# Fitting a nanobody to a charged, aromatic site on an ORF6C domain

How does a binder cover a surface where aromatic rings sit among charged side chains? Rings favor close nonpolar company, whereas charges give up their water reluctantly unless a polar partner replaces it. That was the problem posed by a largely helical site on an ORF6C domain-containing protein from Limosilactobacillus.

The target sequence was: MIKSNEIVGKSTGHVAQKKRTRLMAEMVTSIDELDTRVTSLEDTMRINGTQEYKIHEKGKASVMKVLGGKDTPAYKKLGRKVFSAIWSEFKHYFDIPRYNELPAKRFKDGLKFVETWHTKQELLMNIEELNKGVSND

The starting binder, a 116-residue nanobody, was: QVQLVESGGGLVQPGGRLRLSCAASGFTDNNYIMQWYRQSPGTERELVAAIAISSGGTDYGDSVKGRFTISRDNAKTTVYLEMNSLKPEDTATYYCSADEGYDEYWGRGTQVTVSS

Predicted complex (target, then binder):
């Protein structure tokens, strides 16, 4: 780059203005670099232990609500299948190998997923039939 | 077969320290949460601390936060509860529990008594 103060030469005002303009440009570049580094850190952070525990407990609560509690026939017969379903769907939706690998910035999305989770209609009907103790034709 | 064996309970003075251990065996993977619960006579069991075995993530009951620390060994087969600044209110039977989601396992409990 051609130095403007060398071209203008003898003006102290021009040199000072050129230096300030250069410093502002360097600050913008530094801000952009910091923003990139901050974004990268946010993208790579996983949920912490407290967040993991909350997701686990909320997911368990949703499964229990669907099954009607531990003392129900549906829990005894289908409980393992329903627990497997919520976590399999969670891992698939977020594209992660374990639910504790959830990116920290996605924590609220993860919490919402388990809180609003619905089992498939066919499985729901089987659960309801088992818990009534009556065959519905 | 899953087995949980607690140890380390006993009698200690107020302000004292104890370390509880829970040895776990029979698990097929590390995708479970190990917990400490406690119960005094006439009360319901209360969660004291929890640790996700796979990640090491922890959580604590409000009444023990800052005084108790849950941890696991490198082999992920033993969970510890370090209890500091013990109070008479901490007197209870302490139970180790494992939560695999569908399956829940409980130890037999170990007594902790905090008394002068």
């Amino acid at each position: 780059m051609i130095k403007s103060n060398e071209i203008v030469g003898k003006s102290t005002g021009h040199v000072a203005q050129k230096k300030r303009t250069r410093l502002m440009a360097e600050m913008v570049t530094s801000i952009d670099e910091l923003d990139t580094r901050v974004t990268s850190l946010e993208d790579t952070m996983r949920i912490n232990g407290t967040q993991e525990y909350k997701i686990h407990e909320k997911g368990k609560a949703s499964v229990m609500k669907v099954l009607g509690g531990k003392d129900t026939p549906a829990y005894k017969k289908l409980g393992r299948k329903v627990f497997s379903a919520i976590w399999s769907e969670f891992k698939h939706y977020f594209d992660i190998p374990r639910y504790n690998e959830l990116p920290a910035k996605r924590f609220k999305d993860g919490l919402k997923f388990v809180e609003t989770w619905h089992t498939k209609q066919e499985l729901l009907m089987n659960i309801e039939e088992l818990n009534k103790g009556v065959s519905n034709d | 077969q899953v087995q949980l064996v607690e140890s380390g309970g006993g009698l200690v003075q107020p302000g004292g320290r104890l370390r509880l251990s829970c040895a776990a065996s029979g698990f097929t993977d590390n995708n479970y949460i190990m917990q400490w619960y406690r119960q005094s006579p006439g009360t319901e069991r209360e969660l004291v601390a929890a640790i996700a075995i796979s990640s090491g993530g922890t959580d604590y009951g409000d009444s023990v936060k800052g005084r108790f620390t849950i941890s696991r060994d490198n082999a992920k087969t033993t969970v510890y509860l370090e209890m500091n600044s013990l109070k008479p209110e901490d007197t209870a039977t302490y139970y180790c529990s494992a939560d695999e989601g569908y399956d829940e396992y409980w130890g037999r409990g170990t007594q902790v008594t905090v008394s002068s």

All structures and binding outcomes here were computed, and none was tested experimentally. Numbering runs sequentially along each chain, without an antibody scheme.

In the starting model, the binder's CDR1 and CDR2 loops met the target helix carrying E52, Y53 and H56. CDR3 placed a tyrosine against target Y75, G79, R80 and F83, and offered acidic side chains to target K60, K70 and R80. Each step altered the best design so far, called the parent sequence. Substitutions always refer to the binder.

## Step 1: D59->H, Y102->F

Against the target, the D59->H, Y102->F variant was predicted to perform far better than the parent sequence. In CDR2, D59 had rested against target Y53; histidine kept that contact and added packing and a hydrogen bond with target T50. In CDR3, F102 retained the tyrosine's contacts, including its backbone hydrogen bond to target Y75, so the hydroxyl appeared dispensable. Binder Q35 also gained a hydrogen bond to target Y53.

The new contacts made histidine a plausible contributor, though neither substitution was tested alone. Both were carried forward.

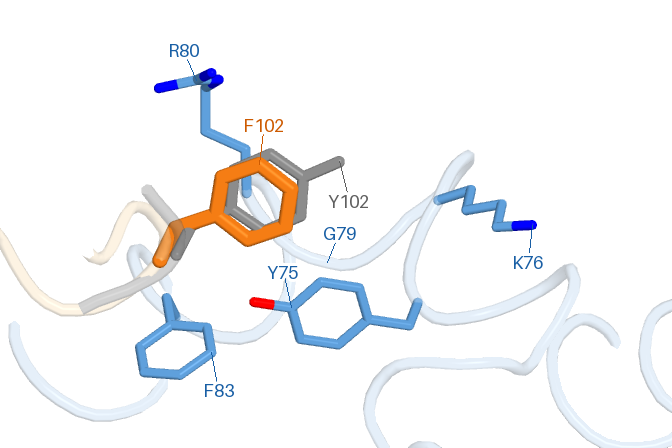
Y102->F, with the old side chain gray, the new one orange, and target Y75, K76, G79, R80 and F83 blue. These views use one predicted model apiece and draw its polar contacts as dashes; the description keeps to bonds found in a majority of the models.

## Step 2: I33->V, D99->V, D103->Y

After I33->V, D99->V and D103->Y, predicted binding deteriorated sharply. The variant could not be placed reliably on the target. In the parent, CDR1's I33 lay against target H56, while in CDR3, D99 hydrogen-bonded to that histidine and formed a salt bridge with target K60, and D103 paired with target R80. Removing both carboxylates probably left those basic residues poorly matched.

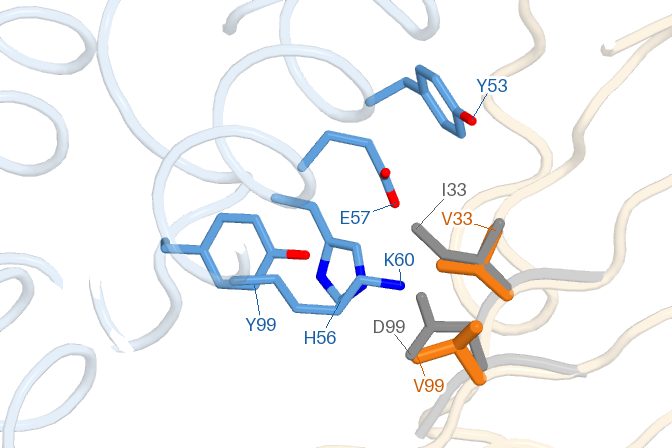
D99->V and I33->V laid onto the parent's pose, near target Y53, H56, E57 and K60.

## Step 3: S55->H, T58->N, D99->T

With S55->H, T58->N and D99->T in place, modelled engagement was much worse, with no dependable binding geometry. In CDR2, S55 had hydrogen-bonded to target E52, and T58 had bonded backbone to backbone with target T50. Threonine at 99 remained polar but could not form the salt bridge to target K60, one possible cost among several.

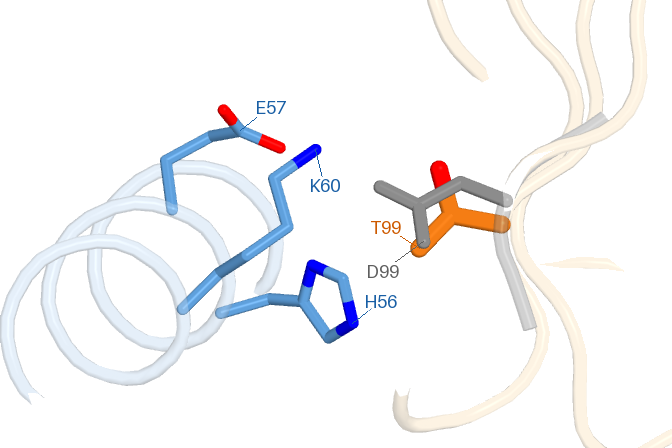
D99->T beside target H56, E57 and K60.

## Step 4: A50->R, S55->P, D99->N

The A50->R, S55->P, D99->N variant's predicted affinity sank far below the parent's. Its position on the target was unresolved. Asparagine preserved the size of D99 without its charge, but this was no clean test of charge: arginine may have crowded target Y53, which CDR2's small A50 had touched, and proline removed the serine hydroxyl near target E52.

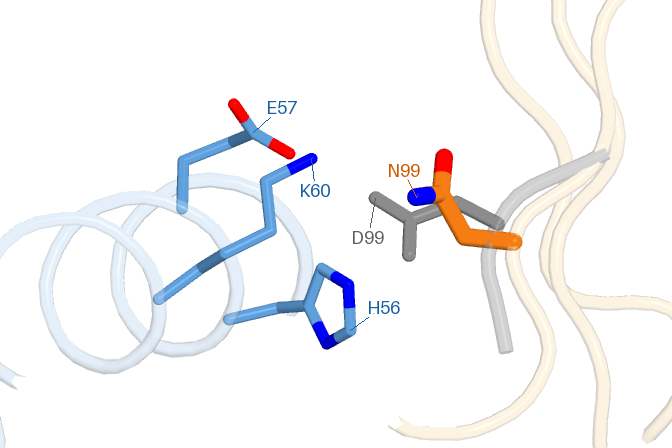
D99->N laid onto the parent's pose, beside target H56, E57 and K60.

## Step 5: A50->T, F102->L, D103->S

The A50->T, F102->L, D103->S variant performed far worse in the prediction, which found no convincing complex. Threonine added a branch beside target Y53, leucine replaced the flat ring against target Y75 and F83, and serine gave up the charge facing target R80. Any of these could have mattered.

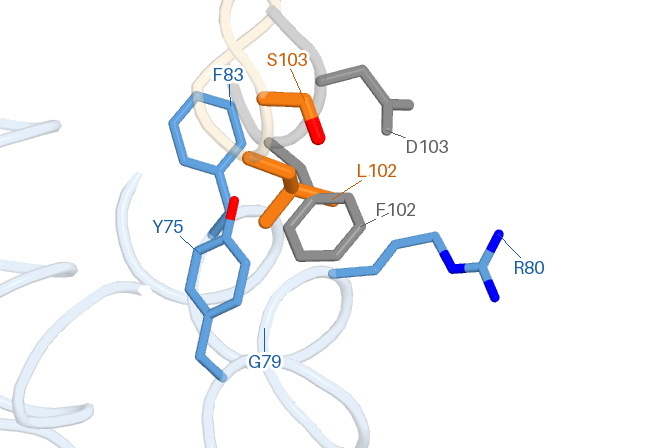
F102->L and D103->S near target Y75, G79, R80 and F83.

## Step 6: G57->S, F102->L

Following G57->S and F102->L, computed binding fell steeply, leaving the docking uncertain. This time the binder's acidic residues were intact. Leucine may have been a poor substitute for the ring, but CDR2's G57, which only grazed target G49, might also have allowed a backbone shape that serine disfavors.

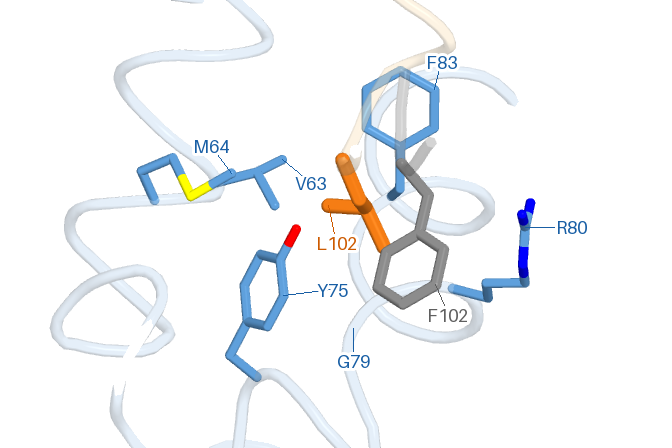
F102->L among target V63, M64, Y75, G79, R80 and F83.

## Step 7: I33->V, G57->S, F102->A

With I33->V, G57->S and F102->A, the target was engaged far worse in the model, and no trustworthy arrangement emerged. Valine shortened the side chain at target H56, and alanine removed the ring spanning target Y75 and F83. Lost nonpolar surface was a reasonable explanation, although G57->S again confounded it.

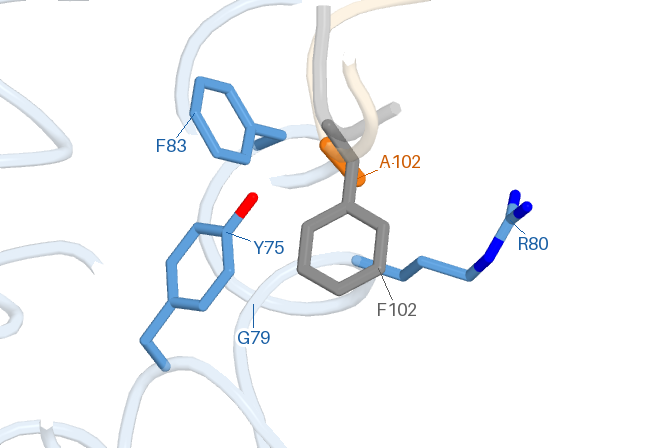
F102->A facing target Y75, G79, R80 and F83.

## Step 8: I33->P, H59->D, E104->D

For I33->P, H59->D and E104->D, expected affinity dropped far below the parent's, without a reliable placement. Proline constrained the CDR1 backbone, and position 59 reverted to the aspartate that had lacked contact with target T50. In CDR3, E104 had formed salt bridges with target K60 and K70; aspartate kept the charge with less reach.

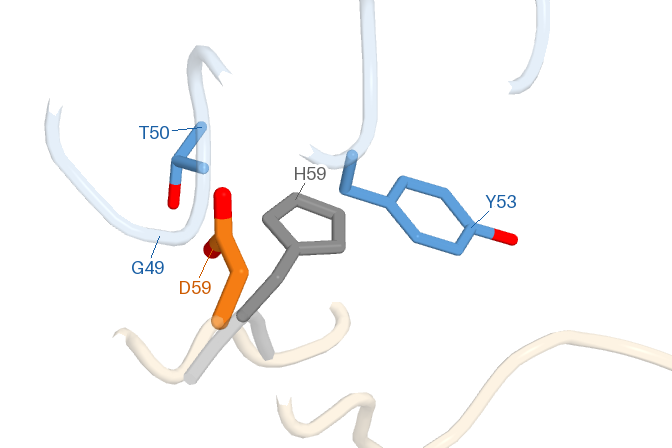
H59->D laid onto the parent's pose, near target G49, T50 and Y53.

## Step 9: G101->L, F102->W, D103->E

The G101->L, F102->W, D103->E variant was predicted to perform worse than the parent sequence. Like the glycine before it, L101 made only glancing contacts, now with target F83, S84 and W87. W102 kept the backbone hydrogen bond and still met target R80 and F83, but lost its packing with Y75 and G79. E103 lost the salt bridge to target R80.

Elsewhere, binder N31 gained a hydrogen bond to target R98, while binder D99 lost its packing against target H56. Together, the larger side chains seemed to fit CDR3 less well, even with charge and aromaticity preserved.

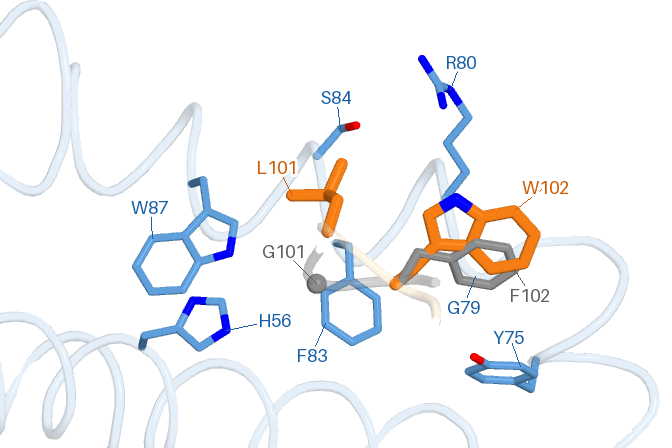
F102->W and G101->L near target Y75, G79, R80, F83, S84 and W87.

## Step 10: I33->P, H59->D

After I33->P and H59->D, modelled binding deteriorated severely, and the complex was again ill-defined. The loss in step 8 therefore had not required E104->D. Since the starting design had docked with D59, suspicion fell on proline beside target H56, perhaps compounded by losing histidine's contacts with target T50.

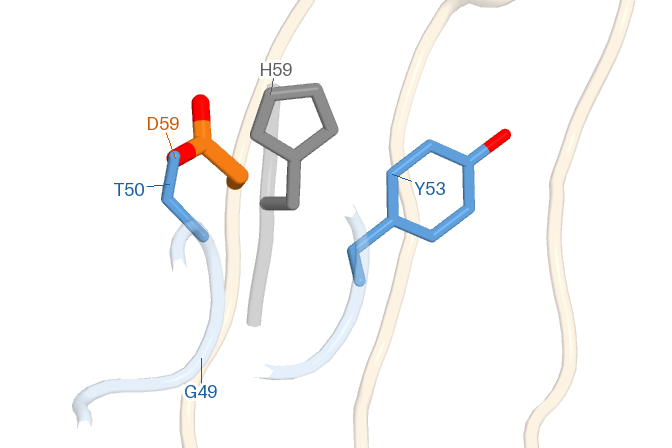
H59->D superposed on the parent's pose, beside target G49, T50 and Y53.

## Step 11: S55->V, G57->Y, T58->D

With S55->V, G57->Y and T58->D in CDR2, predicted engagement was much poorer, and the binder found no settled position. Valine could not replace serine's hydrogen bond to target E52. Tyrosine added considerable bulk near target G49, possibly displacing the neighboring backbone that had bonded to target T50.

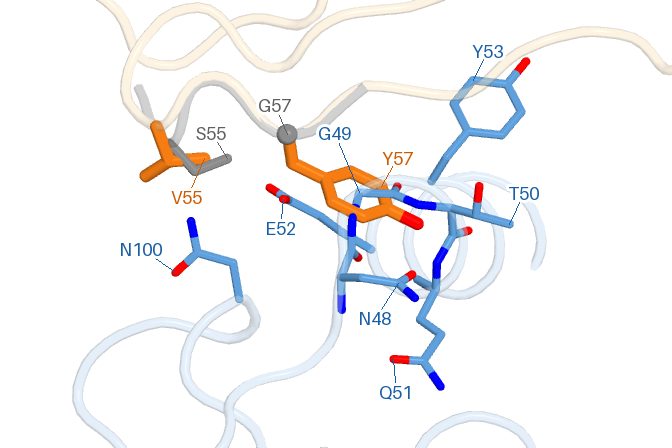
G57->Y and S55->V laid onto the parent's pose, near target G49, T50, E52 and Y53.

## Step 12: A50->M, H59->K

The A50->M, H59->K variant's computed affinity fell far short of the parent's, with no credible docking. Both original residues had touched target Y53. Methionine may have been too long for alanine's space, and flexible, charged lysine may have failed to reproduce histidine's fit against target T50.

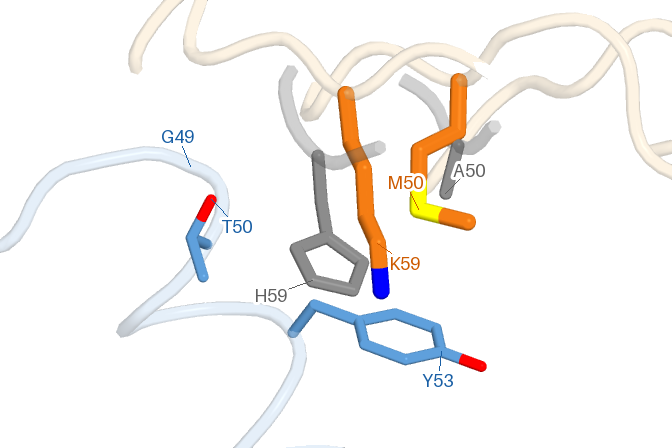
H59->K and A50->M near target G49, T50 and Y53.

## Step 13: Y32->R, I33->L, Q35->Y

Against the target, the Y32->R, I33->L, Q35->Y variant was predicted to perform better than the parent sequence. Within CDR1, position 32 made no persistent target contact before or after, and leucine preserved isoleucine's contact with target H56. Q35 had hydrogen-bonded to target Y53; tyrosine instead lay against that ring and hydrogen-bonded to target E57. It thus suited both an aromatic and a charged neighbor, an attractive explanation that no variant isolated.

Binder N31 also gained a hydrogen bond to target R98. The improvement came despite losses in CDR3: D99's packing with target H56, F102's backbone bond to target Y75, and E104's salt bridge to target K60. This variant became the parent sequence.

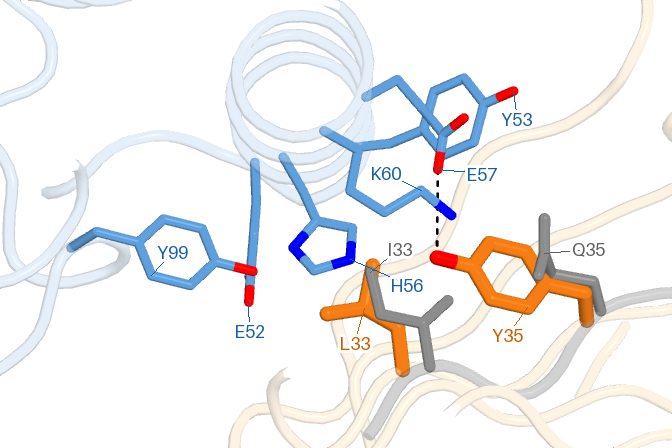
I33->L and Q35->Y near target E52, Y53, H56, E57 and K60.

## Step 14: G101->N, D103->G, E104->L

Following G101->N, D103->G and E104->L, predicted binding weakened greatly. Position 101 merely exchanged a light touch on target F83 for one on R80. G103 lost the salt bridge to target R80, and L104 lost the one to target K70, making no lasting contact. Binder N31's bond to target R98 also disappeared. New packing of binder L33 with target Y53, and binder F102 with target M64, apparently could not compensate.

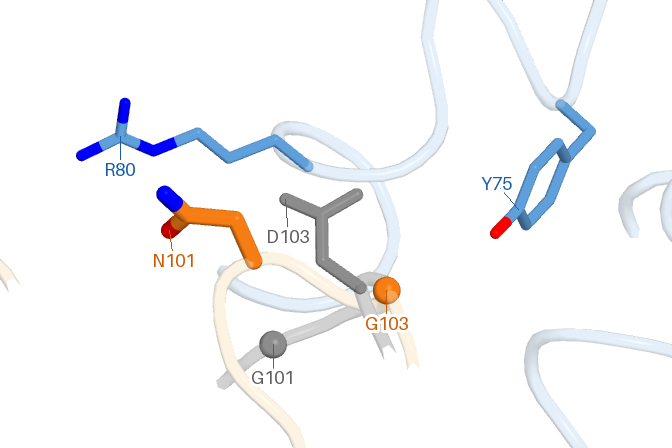
G101->N and D103->G near target Y75 and R80, with the parent laid onto the new pose.

## Step 15: D99->K, F102->I

With D99->K and F102->I in place, modelled engagement was far worse. D99 had sat close to the like charge of target E57, and lysine turned that into a salt bridge. However, it lost the hydrogen bond to target H56 and put a positive charge beside target K60. I102 reached target V63 and M64 and regained the backbone bond to Y75, but let go of R80 and F83. The new contacts seemed a poor exchange, though the cost of each substitution was unknown.

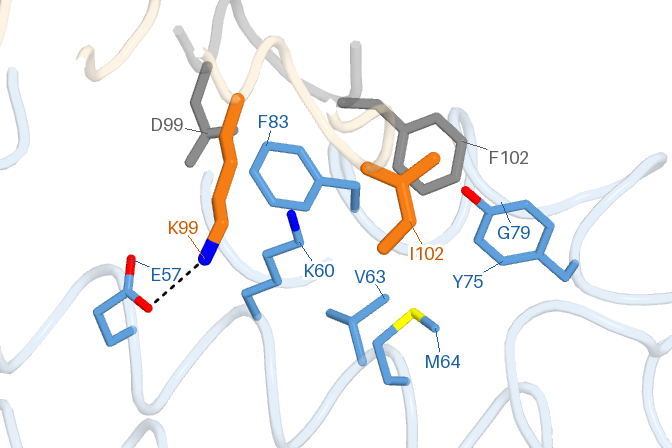
F102->I and D99->K among target E57, K60, V63, M64, Y75, G79 and F83.

## Step 16: L33->P, H59->D, E104->D

For L33->P, H59->D and E104->D, expected affinity lay far beneath the parent's, and no placement was convincing. The revised CDR1 did not rescue the combination from step 8. Contacts with target H56, T50 and K70, respectively, were plausibly disturbed.

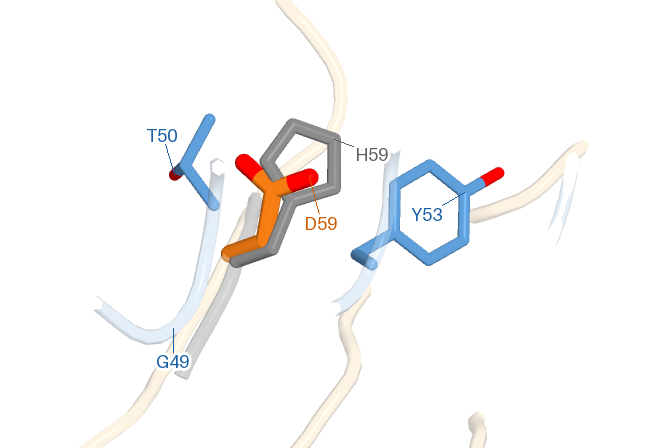
H59->D placed in the parent's pose, next to target G49, T50 and Y53.

## Step 17: G57->A, H59->Q, D103->W

The G57->A, H59->Q, D103->W variant performed much worse in the prediction, with its orientation undetermined. Alanine added a methyl near target G49, glutamine could hydrogen-bond but offered no ring to target T50 and Y53, and tryptophan removed the counter-charge for target R80. Their effects could not be separated.

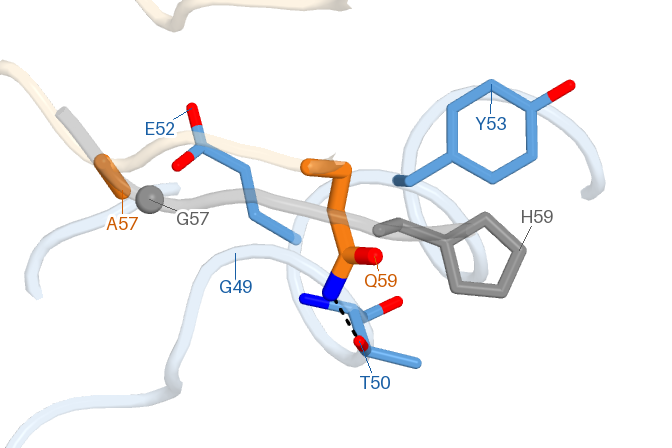
H59->Q and G57->A near target G49, T50, E52 and Y53.

## Step 18: A50->P, D99->G

After A50->P and D99->G, computed binding deteriorated heavily, leaving no well-supported complex. Proline may have distorted the strand beneath target Y53, while glycine removed the side chain that linked target H56 and K60.

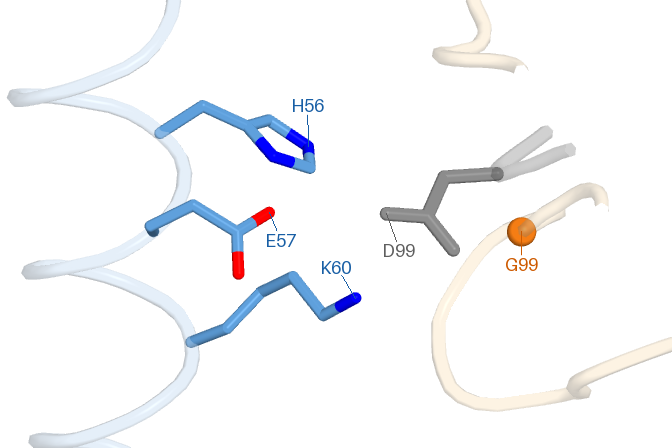
D99->G beside target H56, E57 and K60.

## What the target wanted

The best design came from step 13 and carried Y32->R, I33->L, Q35->Y, D59->H and Y102->F. Its predicted binding was far better than the starting design's, although confidence in the interface was only moderate.

Its sequence was: QVQLVESGGGLVQPGGRLRLSCAASGFTDNNRLMYWYRQSPGTERELVAAIAISSGGTHYGDSVKGRFTISRDNAKTTVYLEMNSLKPEDTATYYCSADEGFDEYWGRGTQVTVSS

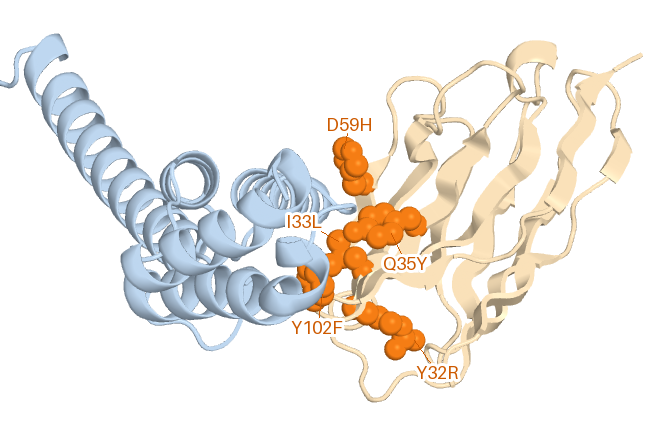
The final complex, with the target pale blue, the binder pale orange, and side chains that differ from the start as orange spheres.

Because substitutions always came in groups, each preference remained an inference. The predictions favored surrounding target Y53 with the binder's Y35, framework L47, small A50 and H59, with Y35 also bonding to target E57 and H59 to target T50. They favored leucine or isoleucine at binder position 33 against target H56, and phenylalanine at 102 against target Y75, G79, R80 and F83. Binder N31 and the T58 backbone supplied further hydrogen bonds.

They also favored keeping CDR3 acidic, with binder D99 facing target H56 and K60, D103 facing R80, and E104 facing K70. The changes to avoid, on this evidence, were removing those charges, placing proline in the contacting segments, enlarging binder A50, G57 or G101, and exchanging F102 for an aliphatic residue or tryptophan. The favored binder met the target's rings with close-fitting side chains and its basic residues with carboxylates.